Learning minibinder design on the ribonuclease P protein

The target is the ribonuclease P protein component of Nitrosospira multiformis, or possibly one domain of it: MLQVFAKPNGLLHSRLGLIVAGKIERLAVNRNRVKRVLREVFRARQEDMAGLDLVMRLRCRASDRSPVQLADEARRLMIRLQQCRE

The starting binder is a 91-residue miniprotein: DYYEEAEEMAEELKTALEEVLGEPVYMLKDEEDGDYILMVDVKGNLLVVVVTTDPDVQVFPDETDAELDLSWFSEDVVEKVLEFIREEFGL

A model of the two together, with the target as the first chain:
């Protein structure tokens, strides 16, 4: 449902870009809900990701699923990225 | 699908964005679908542009619900993308 990409940014902090396309989530209220969930997950681990720009891309409609499932997937993917830095 | 043409379009956009923004544009390929993702700093914010193989250009500014989604067969697609970015970021 979700992909995460990362690149080094040369900074002392991390940044987040979100790809939640209208072709994937047609209703703005649903796009904004997805974005809020993803931003909250990122914010919770933002210091751990210092030096990286992250992009999260929604691949399929998330509005029919639990926000907990989306948050868990995002969290898992961010942890995996942190581990690959080693 | 337009896999080779998507790369050409993404490279054209990368060059145009670098010229206008004065910042390096990072380009990567999404191996799941062959789309290209462009990432660039605009006034400290991360701008994301996607060039799809179905064949659209999508622009995602930070923190707003604004997005641009154009077929890259549209006339002046590169200029329209640049104009949207100028408006969104006050350039």
């Amino acid at each position: 449902m979700l992909q995460v990409f990362a690149k080094p940014n040369g900074l002392l902090h991390s940044r987040l870009g979100l790809i939640v396309a209208g072709k994937i989530e047609r209703l703005a209220v649903n796009r904004n809900r997805v974005k809020r969930v993803l931003r909250e997950v990122f914010r919770a681990r933002q210091e751990d990701m210092a030096g990286l720009d992250l992009v999260m891309r929604l691949r399929c409609r998330a509005s029919d699923r639990s926000p907990v499932q989306l948050a868990d997937e995002a969290r898992r993917l961010m942890i995996r990225l942190q581990q690959c830095r080693e | 699908d337009y896999y080779e043409e998507a790369e050409e379009m993404a490279e054209e956009l990368k060059t145009a964005l670098e010229e206008v923004l004065g910042e390096p544009v990072y380009m990567l390929k999404d191996e799941e679908d062959g789309d290209y993702i462009l990432m660039v700093d605009v006034k400290g914010n991360l701008l994301v542009v996607v060039v799809t193989t179905d064949p659209d250009v999508q622009v995602f500014p930070d923190e707003t619900d604004a997005e641009l989604d154009l077929s890259w067969f549209s006339e002046d697609v590169v200029e329209k993308v640049l104009e949207f970015i100028r408006e969104e970021f006050g350039l």

The site centres on the target's strands, where Phe5, Ile19 and Val55 offer a hydrophobic surface. Around them lie the target's positively charged Arg15 and Arg57 on strands, Lys23 and Arg59 in loops, and Arg31, Lys35 and Arg39 on a helix. The binder meets this surface with its own strands and loops.

Every structure and effect described here is predicted, and none is measured. Each step alters the parent, meaning the best design so far, and is judged against it. Residues belong to the binder unless marked as the target's.

Problem: What does glutamate in place of Asp69, on strand 5, do?

Solution: Predicted affinity rises, and this design becomes the parent. Asp69 forms a salt bridge with target Lys23, whereas Glu69, one carbon longer, hydrogen-bonds to the backbone of target Gly22. Asp54 now holds target Lys23 through a salt bridge and a backbone hydrogen bond, while Glu67 leaves target Gly22 for target Arg31 and Lys35. The benefit may lie in this wider rearrangement.

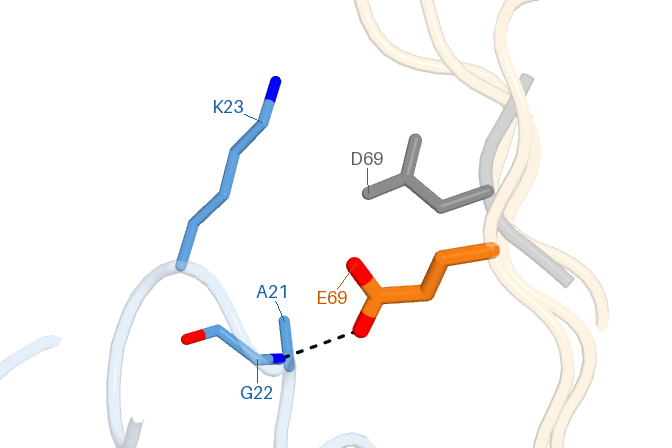
Glutamate (orange) in place of Asp69 (gray), with target Ala21, Gly22 and Lys23 in blue. Only one of the repeated predictions is pictured each time, with dashes for its possible hydrogen bonds; some don't hold up in repeat predictions, and the text doesn't count them.

Problem: On the same strand, how does glutamine in place of Glu67 fare?

Solution: Computed binding goes down sharply. Glu67 lies against target Arg31 and pairs with both that arginine and target Lys35, but the neutral amide finds no lasting partner. Backbone hydrogen bonds from Gly44 to target Arg15 and from Asp54 to target Lys23 also disappear. Lost charge pairing may contribute, although one model cannot show that the charge is indispensable.

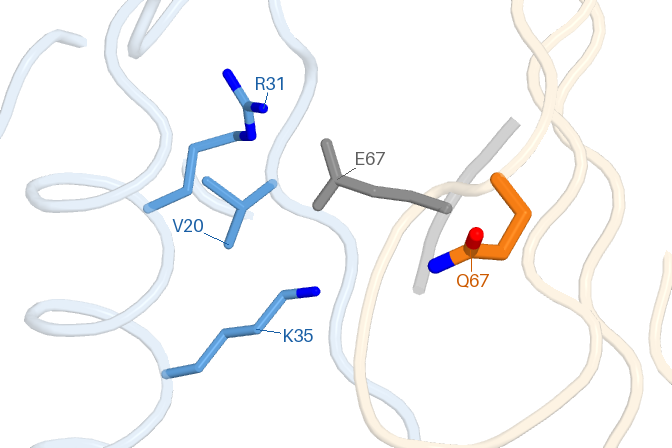
Glutamine in place of Glu67, near target Val20, Arg31 and Lys35.

Problem: What follows from aspartate in place of Glu32, in a loop, with isoleucine in place of Leu46, on strand 3?

Solution: Predicted binding is far weaker. In the parent, Glu32 hydrogen-bonds to target Gln3 and Leu46 rests against target Asp53. The variant cannot be placed reliably on the target, so no contacts reveal whether the shorter acid or the altered branching is responsible.

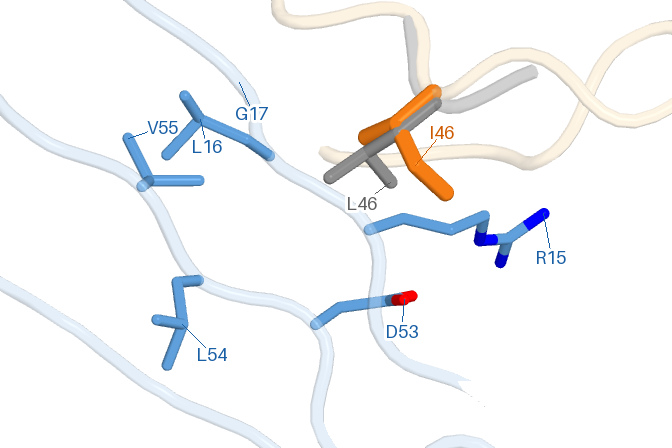
Isoleucine in place of Leu46, laid onto the parent's pose near target Arg15, Asp53 and Val55.

Problem: And if those positions take glutamine in place of Glu32 and valine in place of Leu46?

Solution: Predicted affinity falls steeply, again without a trustworthy bound arrangement. Valine and isoleucine both branch next to the backbone, which might fit poorly beside target Asp53. Position 32 changes both times, however, so that remains a guess.

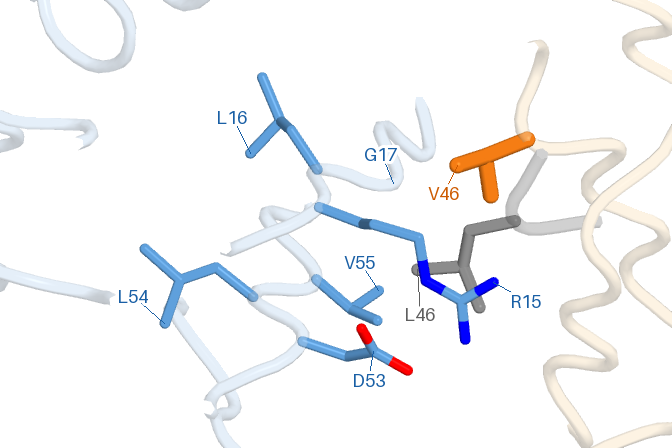
Valine in place of Leu46, with target Arg15, Asp53 and Val55.

Problem: How does the design respond to glutamate in place of Asn45, on strand 3, and methionine in place of Gln58, on strand 4?

Solution: It is far inferior by the score. Asn45 only grazes target Arg15, as Gln58 does target Ile19 and Ala21. Such faint contacts do not explain the loss, and the variant's placement is too uncertain to interpret.

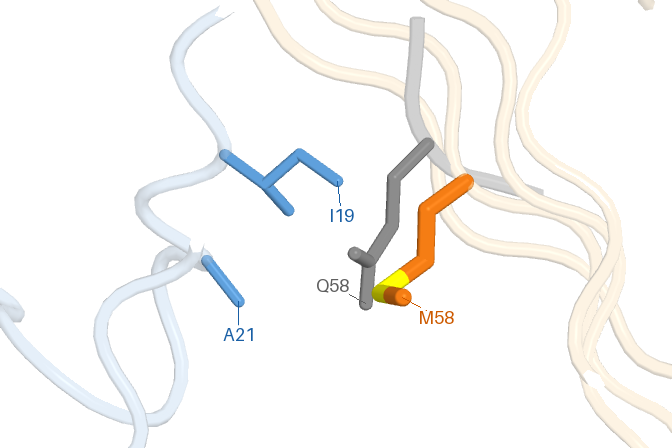
Methionine in place of Gln58, beside target Ile19 and Ala21.

Problem: This step combines asparagine in place of Asp41, on strand 2, with methionine in place of Glu67 and tryptophan in place of Glu69. What happens?

Solution: The trio is expected to reduce affinity greatly, and no dependable complex emerges. The parent's three acids engage target Arg15, target Arg31 and Lys35, and the backbone of target Gly22, respectively. Removing so much negative charge plausibly weakens attraction to this basic surface, though the bulk of tryptophan could also matter.

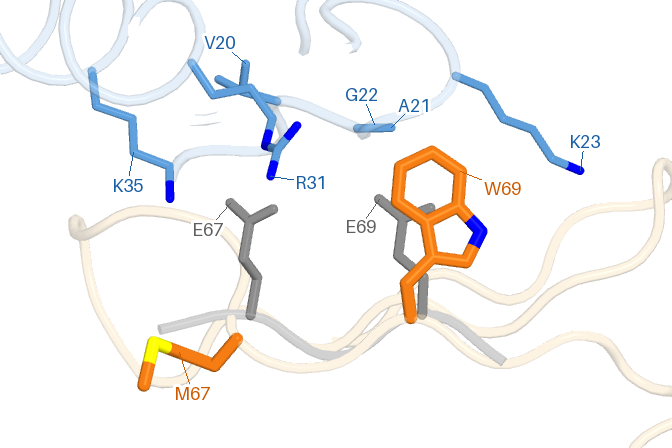
Tryptophan in place of Glu69 and methionine in place of Glu67, laid onto the parent's pose near target Gly22, Lys23, Arg31 and Lys35.

Problem: What about asparagine in place of Asp30 on strand 1, glutamate in place of Asp35 on strand 2, and aspartate in place of Glu67?

Solution: Computed binding goes down. Glu35 still pairs with target Arg57, and Asp67 with target Arg31 and Lys35. Asn30 stays against target Phe5 but gives up a hydrogen bond to target Gln3 and salt bridges to target Arg57 and Arg59. That makes position 30 the likeliest cause, although it is not tested alone.

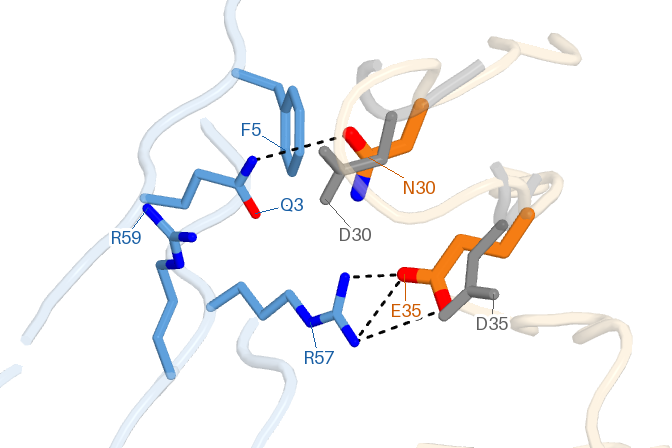
Asparagine in place of Asp30 and glutamate in place of Asp35, with target Gln3, Phe5, Arg57 and Arg59.

Problem: Where do tyrosine in place of Val50, on strand 3, and valine in place of the loop residue Asp65 lead?

Solution: Predicted affinity falls a long way. Tyr50 keeps valine's contact with target Ile19 and adds packing and a hydrogen bond with target Arg57. Val65, however, loses aspartate's contact with target Asn32 and its salt bridge to target Arg39. That loss may outweigh the additions, or the large ring may unsettle the fit.

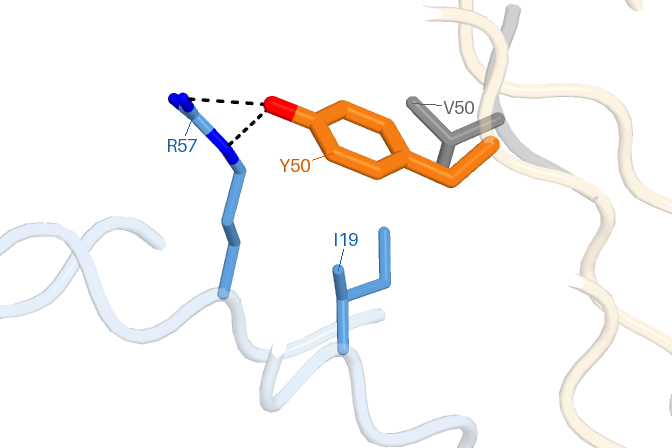
Tyrosine in place of Val50, with target Ile19 and Arg57.

Problem: Take phenylalanine in place of Leu46 and, in a loop, glutamine in place of both Asp62 and Thr64. What is the effect?

Solution: Predicted binding is weaker. Phe46 spreads across target Arg15, Leu16, Gly17, Asp53 and Val55. Gln62 meets target Gly17 and hydrogen-bonds to the backbone of target Leu18, while Gln64 has no stable partner. Meanwhile Asp65 lets go of target Asn32 and Arg39, suggesting that the new contacts come at the expense of the hold on the target's helix.

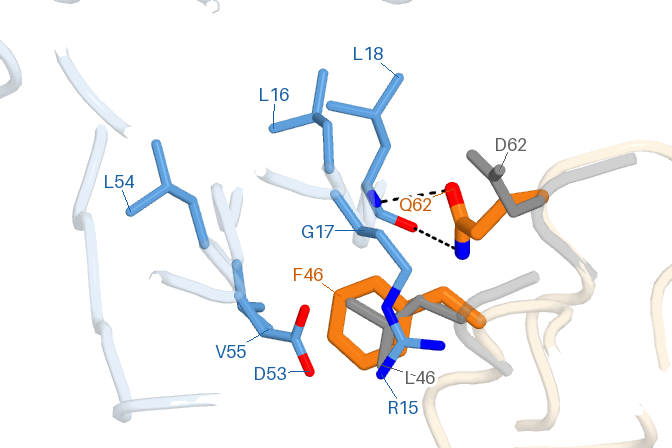
Phenylalanine in place of Leu46 and glutamine in place of Asp62, near target Arg15, Gly17, Leu18 and Asp53.

Problem: How do leucine in place of Ile37, on strand 2, methionine in place of Asp56 and tryptophan in place of Phe60, both on strand 4, compare with the parent?

Solution: The variant is inferior by the score. Leu37 still touches target Phe5 and Ile19, and Trp60 extends the ring's reach from target Ile19 and Val20 to target Ala21. Met56 cannot reproduce aspartate's salt bridge with target Lys23, a loss that the extra hydrophobic surface may not repay.

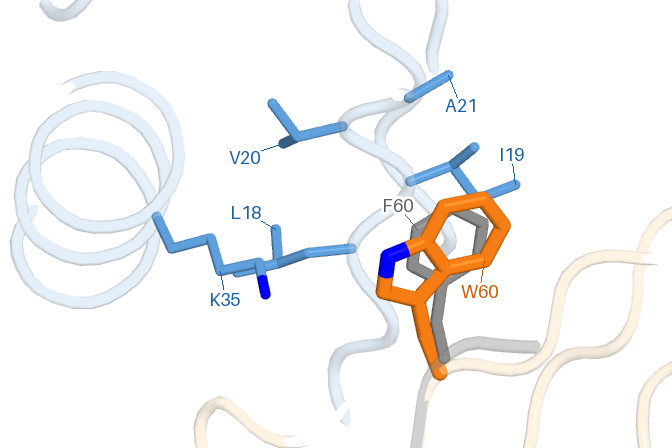
Tryptophan in place of Phe60, beside target Ile19, Val20 and Ala21.

Problem: What if glutamine in place of Glu67 comes with glutamate in place of Lys80, on helix 2?

Solution: Predicted affinity is essentially unchanged, and the parent is kept. Here Gln67 replaces the salt bridges with hydrogen bonds to target Lys35 and the backbone of target Val20. Position 80 makes no lasting contact in either form. Its added negative charge might compensate from a distance for the substitution that costs so much alone, but the contacts cannot establish this.

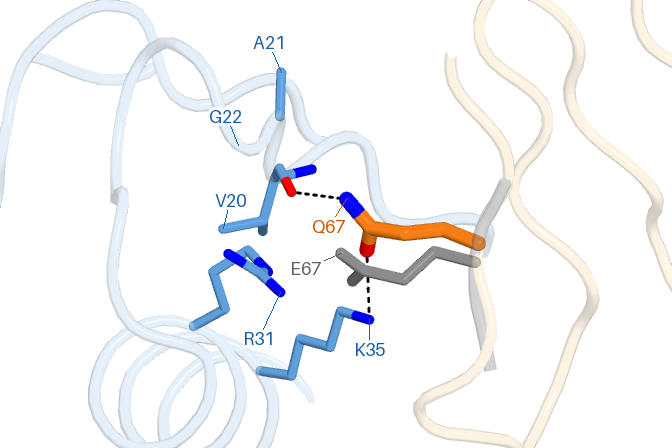
Glutamine in place of Glu67, with target Val20, Gly22, Arg31 and Lys35.

Problem: What comes of proline in place of Glu32 together with lysine in place of Glu69?

Solution: Computed binding goes down heavily. Pro32 loses the hydrogen bond to target Gln3, Lys69 loses the one to target Gly22, and neither finds a replacement. Salt bridges from Asp33 to target Arg57 and from Asp56 to target Lys23 also break. Lysine may be repelled by target Lys23, and proline may distort its loop.

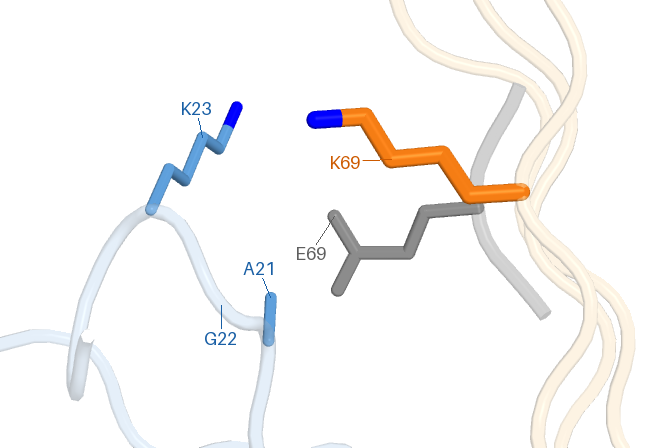
Lysine in place of Glu69, near target Ala21, Gly22 and Lys23.

Problem: What does phenylalanine in place of Leu28, on strand 1, do?

Solution: Computed binding holds about level, so the parent stays. Both side chains lie against target Phe5, while Val48 loses touch with target Val55. An aromatic ring seems to serve about as well as leucine here.

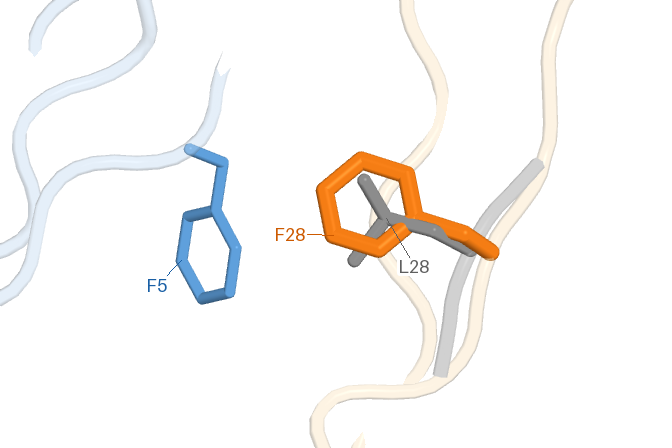
Phenylalanine in place of Leu28, next to target Phe5.

Problem: Consider leucine in place of Ile37, isoleucine in place of Leu46 and serine in place of Glu69. How do they fare?

Solution: Predicted binding is much weaker. Ile46 adds contacts with target Arg15, Leu16 and Gly17, but Leu37 slips off target Ile19 and Gly44 loses its backbone bond to target Arg15. Ser69, perhaps too short, releases target Gly22. Glu67 takes over that bond and gives up target Lys35, partly undoing the first step's rearrangement. No single substitution can be blamed.

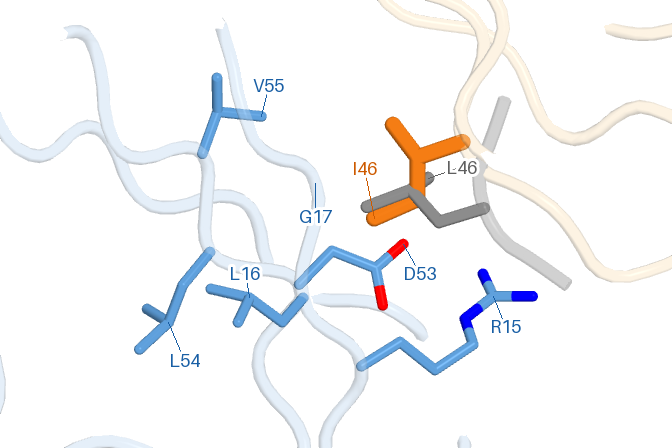
Isoleucine in place of Leu46, among target Arg15, Leu16, Gly17 and Asp53.

Problem: What happens when phenylalanine in place of Leu28 is paired with serine in place of Asp62?

Solution: The pair is expected to enhance affinity, and both substitutions pass into the new parent. Phe28 again meets target Phe5. Asp62 only brushes target Leu16 and Arg39, whereas Ser62 sits against target Gly17, hydrogen-bonds to the backbone of target Leu18 and forms a backbone hydrogen bond with target Arg39. Thr64 gains a backbone bond to that arginine too. Since Phe28 alone is neutral, serine probably drives the gain, perhaps because a small polar side chain lets the loop settle closer.

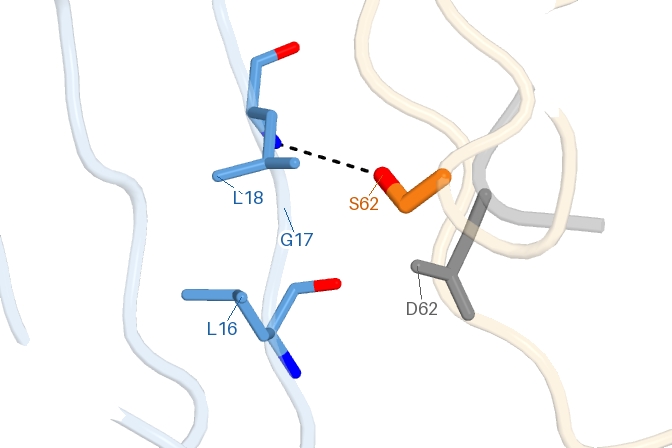
Serine in place of Asp62, with target Leu16, Gly17 and Leu18.

Problem: How does this parent respond to lysine in place of Glu32?

Solution: Predicted affinity scarcely moves, and the substitution is not kept. Glu32 now has only a glancing contact with target Gln3, and Lys32 leans on the same residue. Tolerance of a charge reversal hints that the earlier losses involving position 32 owe more to the accompanying substitutions, or to the particular replacement, than to removing glutamate.

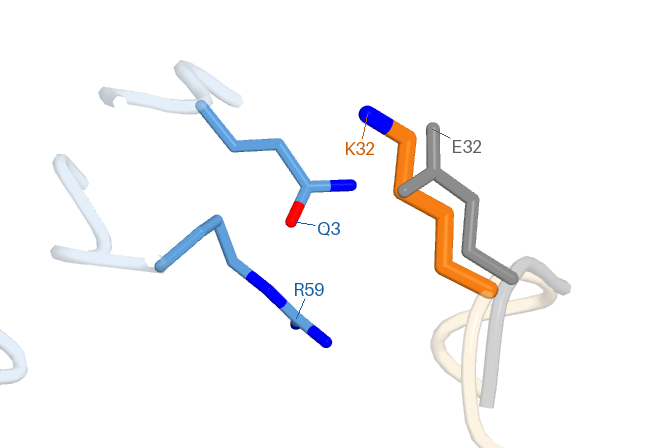
Lysine in place of Glu32, near target Gln3 and Arg59.

Problem: What results from glutamate in place of Gln58, tyrosine in place of Phe60 and, in a loop, serine in place of Trp72?

Solution: Computed binding goes up, and all three are carried forward. Glu58 skims target Ile19 and Ala21 much as glutamine does, and now also target Lys23. Tyr60 stays on target Ile19 and Val20 but leaves target Leu18, and neither residue at 72 engages the target. Added negative charge near target Lys23 may help, but the contacts offer no clear explanation.

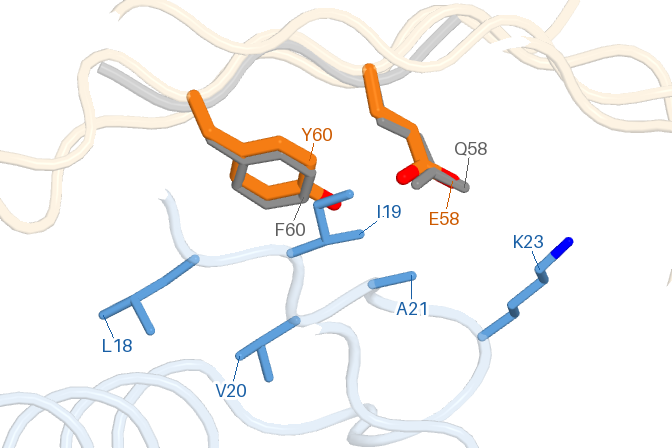
Tyrosine in place of Phe60 and glutamate in place of Gln58, with target Ile19, Val20, Ala21 and Lys23.

That step yields the best design overall, whose predicted binding is far stronger than the starting binder's. It carries Phe28, Glu58, Tyr60, Ser62, Glu69 and Ser72, and its interface is modelled with confidence.

The final sequence is: DYYEEAEEMAEELKTALEEVLGEPVYMFKDEEDGDYILMVDVKGNLLVVVVTTDPDVEVYPSETDAELELSSFSEDVVEKVLEFIREEFGL

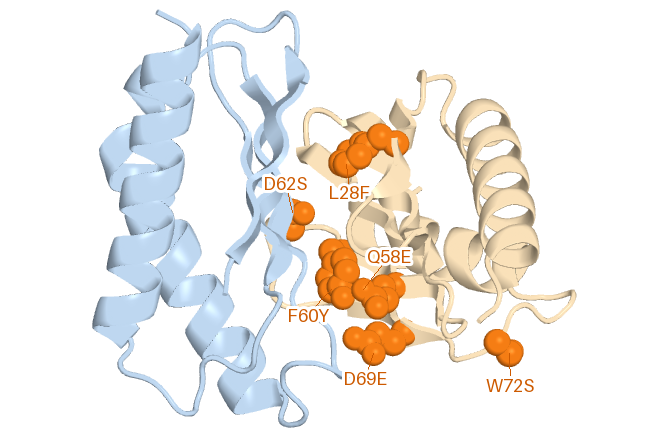
The whole final complex, with the target pale blue, the binder pale orange and the side chains that differ from the start as orange spheres.

Against this target, the predictions favor a hydrophobic sheet rimmed with acids. Leucine or phenylalanine at 28, together with Ile37, covers target Phe5, while Ile37, Val48, Val50 and an aromatic ring at 60 gather around target Ile19. On the rim, Asp30, Asp33 and Asp35 face the target's Arg57 and Arg59 pair, Asp41 meets target Arg15, Asp54 meets target Lys23, and Asp65 and Glu67 hold the target's basic helix. The models also prefer glutamate at 69 and serine at 62, both near the target's backbone, whereas position 32 accepts either glutamate or lysine.

The predictions argue against stripping acids from positions 30, 56, 65, 67 and 69, although most of that evidence comes from combined substitutions, and glutamine at 67 is tolerated alongside Glu80. They also favor leaving Leu46 alone, since every combination that replaces it scores lower. Larger rings at 46, 50 and 60 touch more of the target, yet the variants with Phe46, Tyr50 or Trp60 each lose a salt bridge and have weaker predicted binding, so added packing looks like a poor trade for an existing charge pair.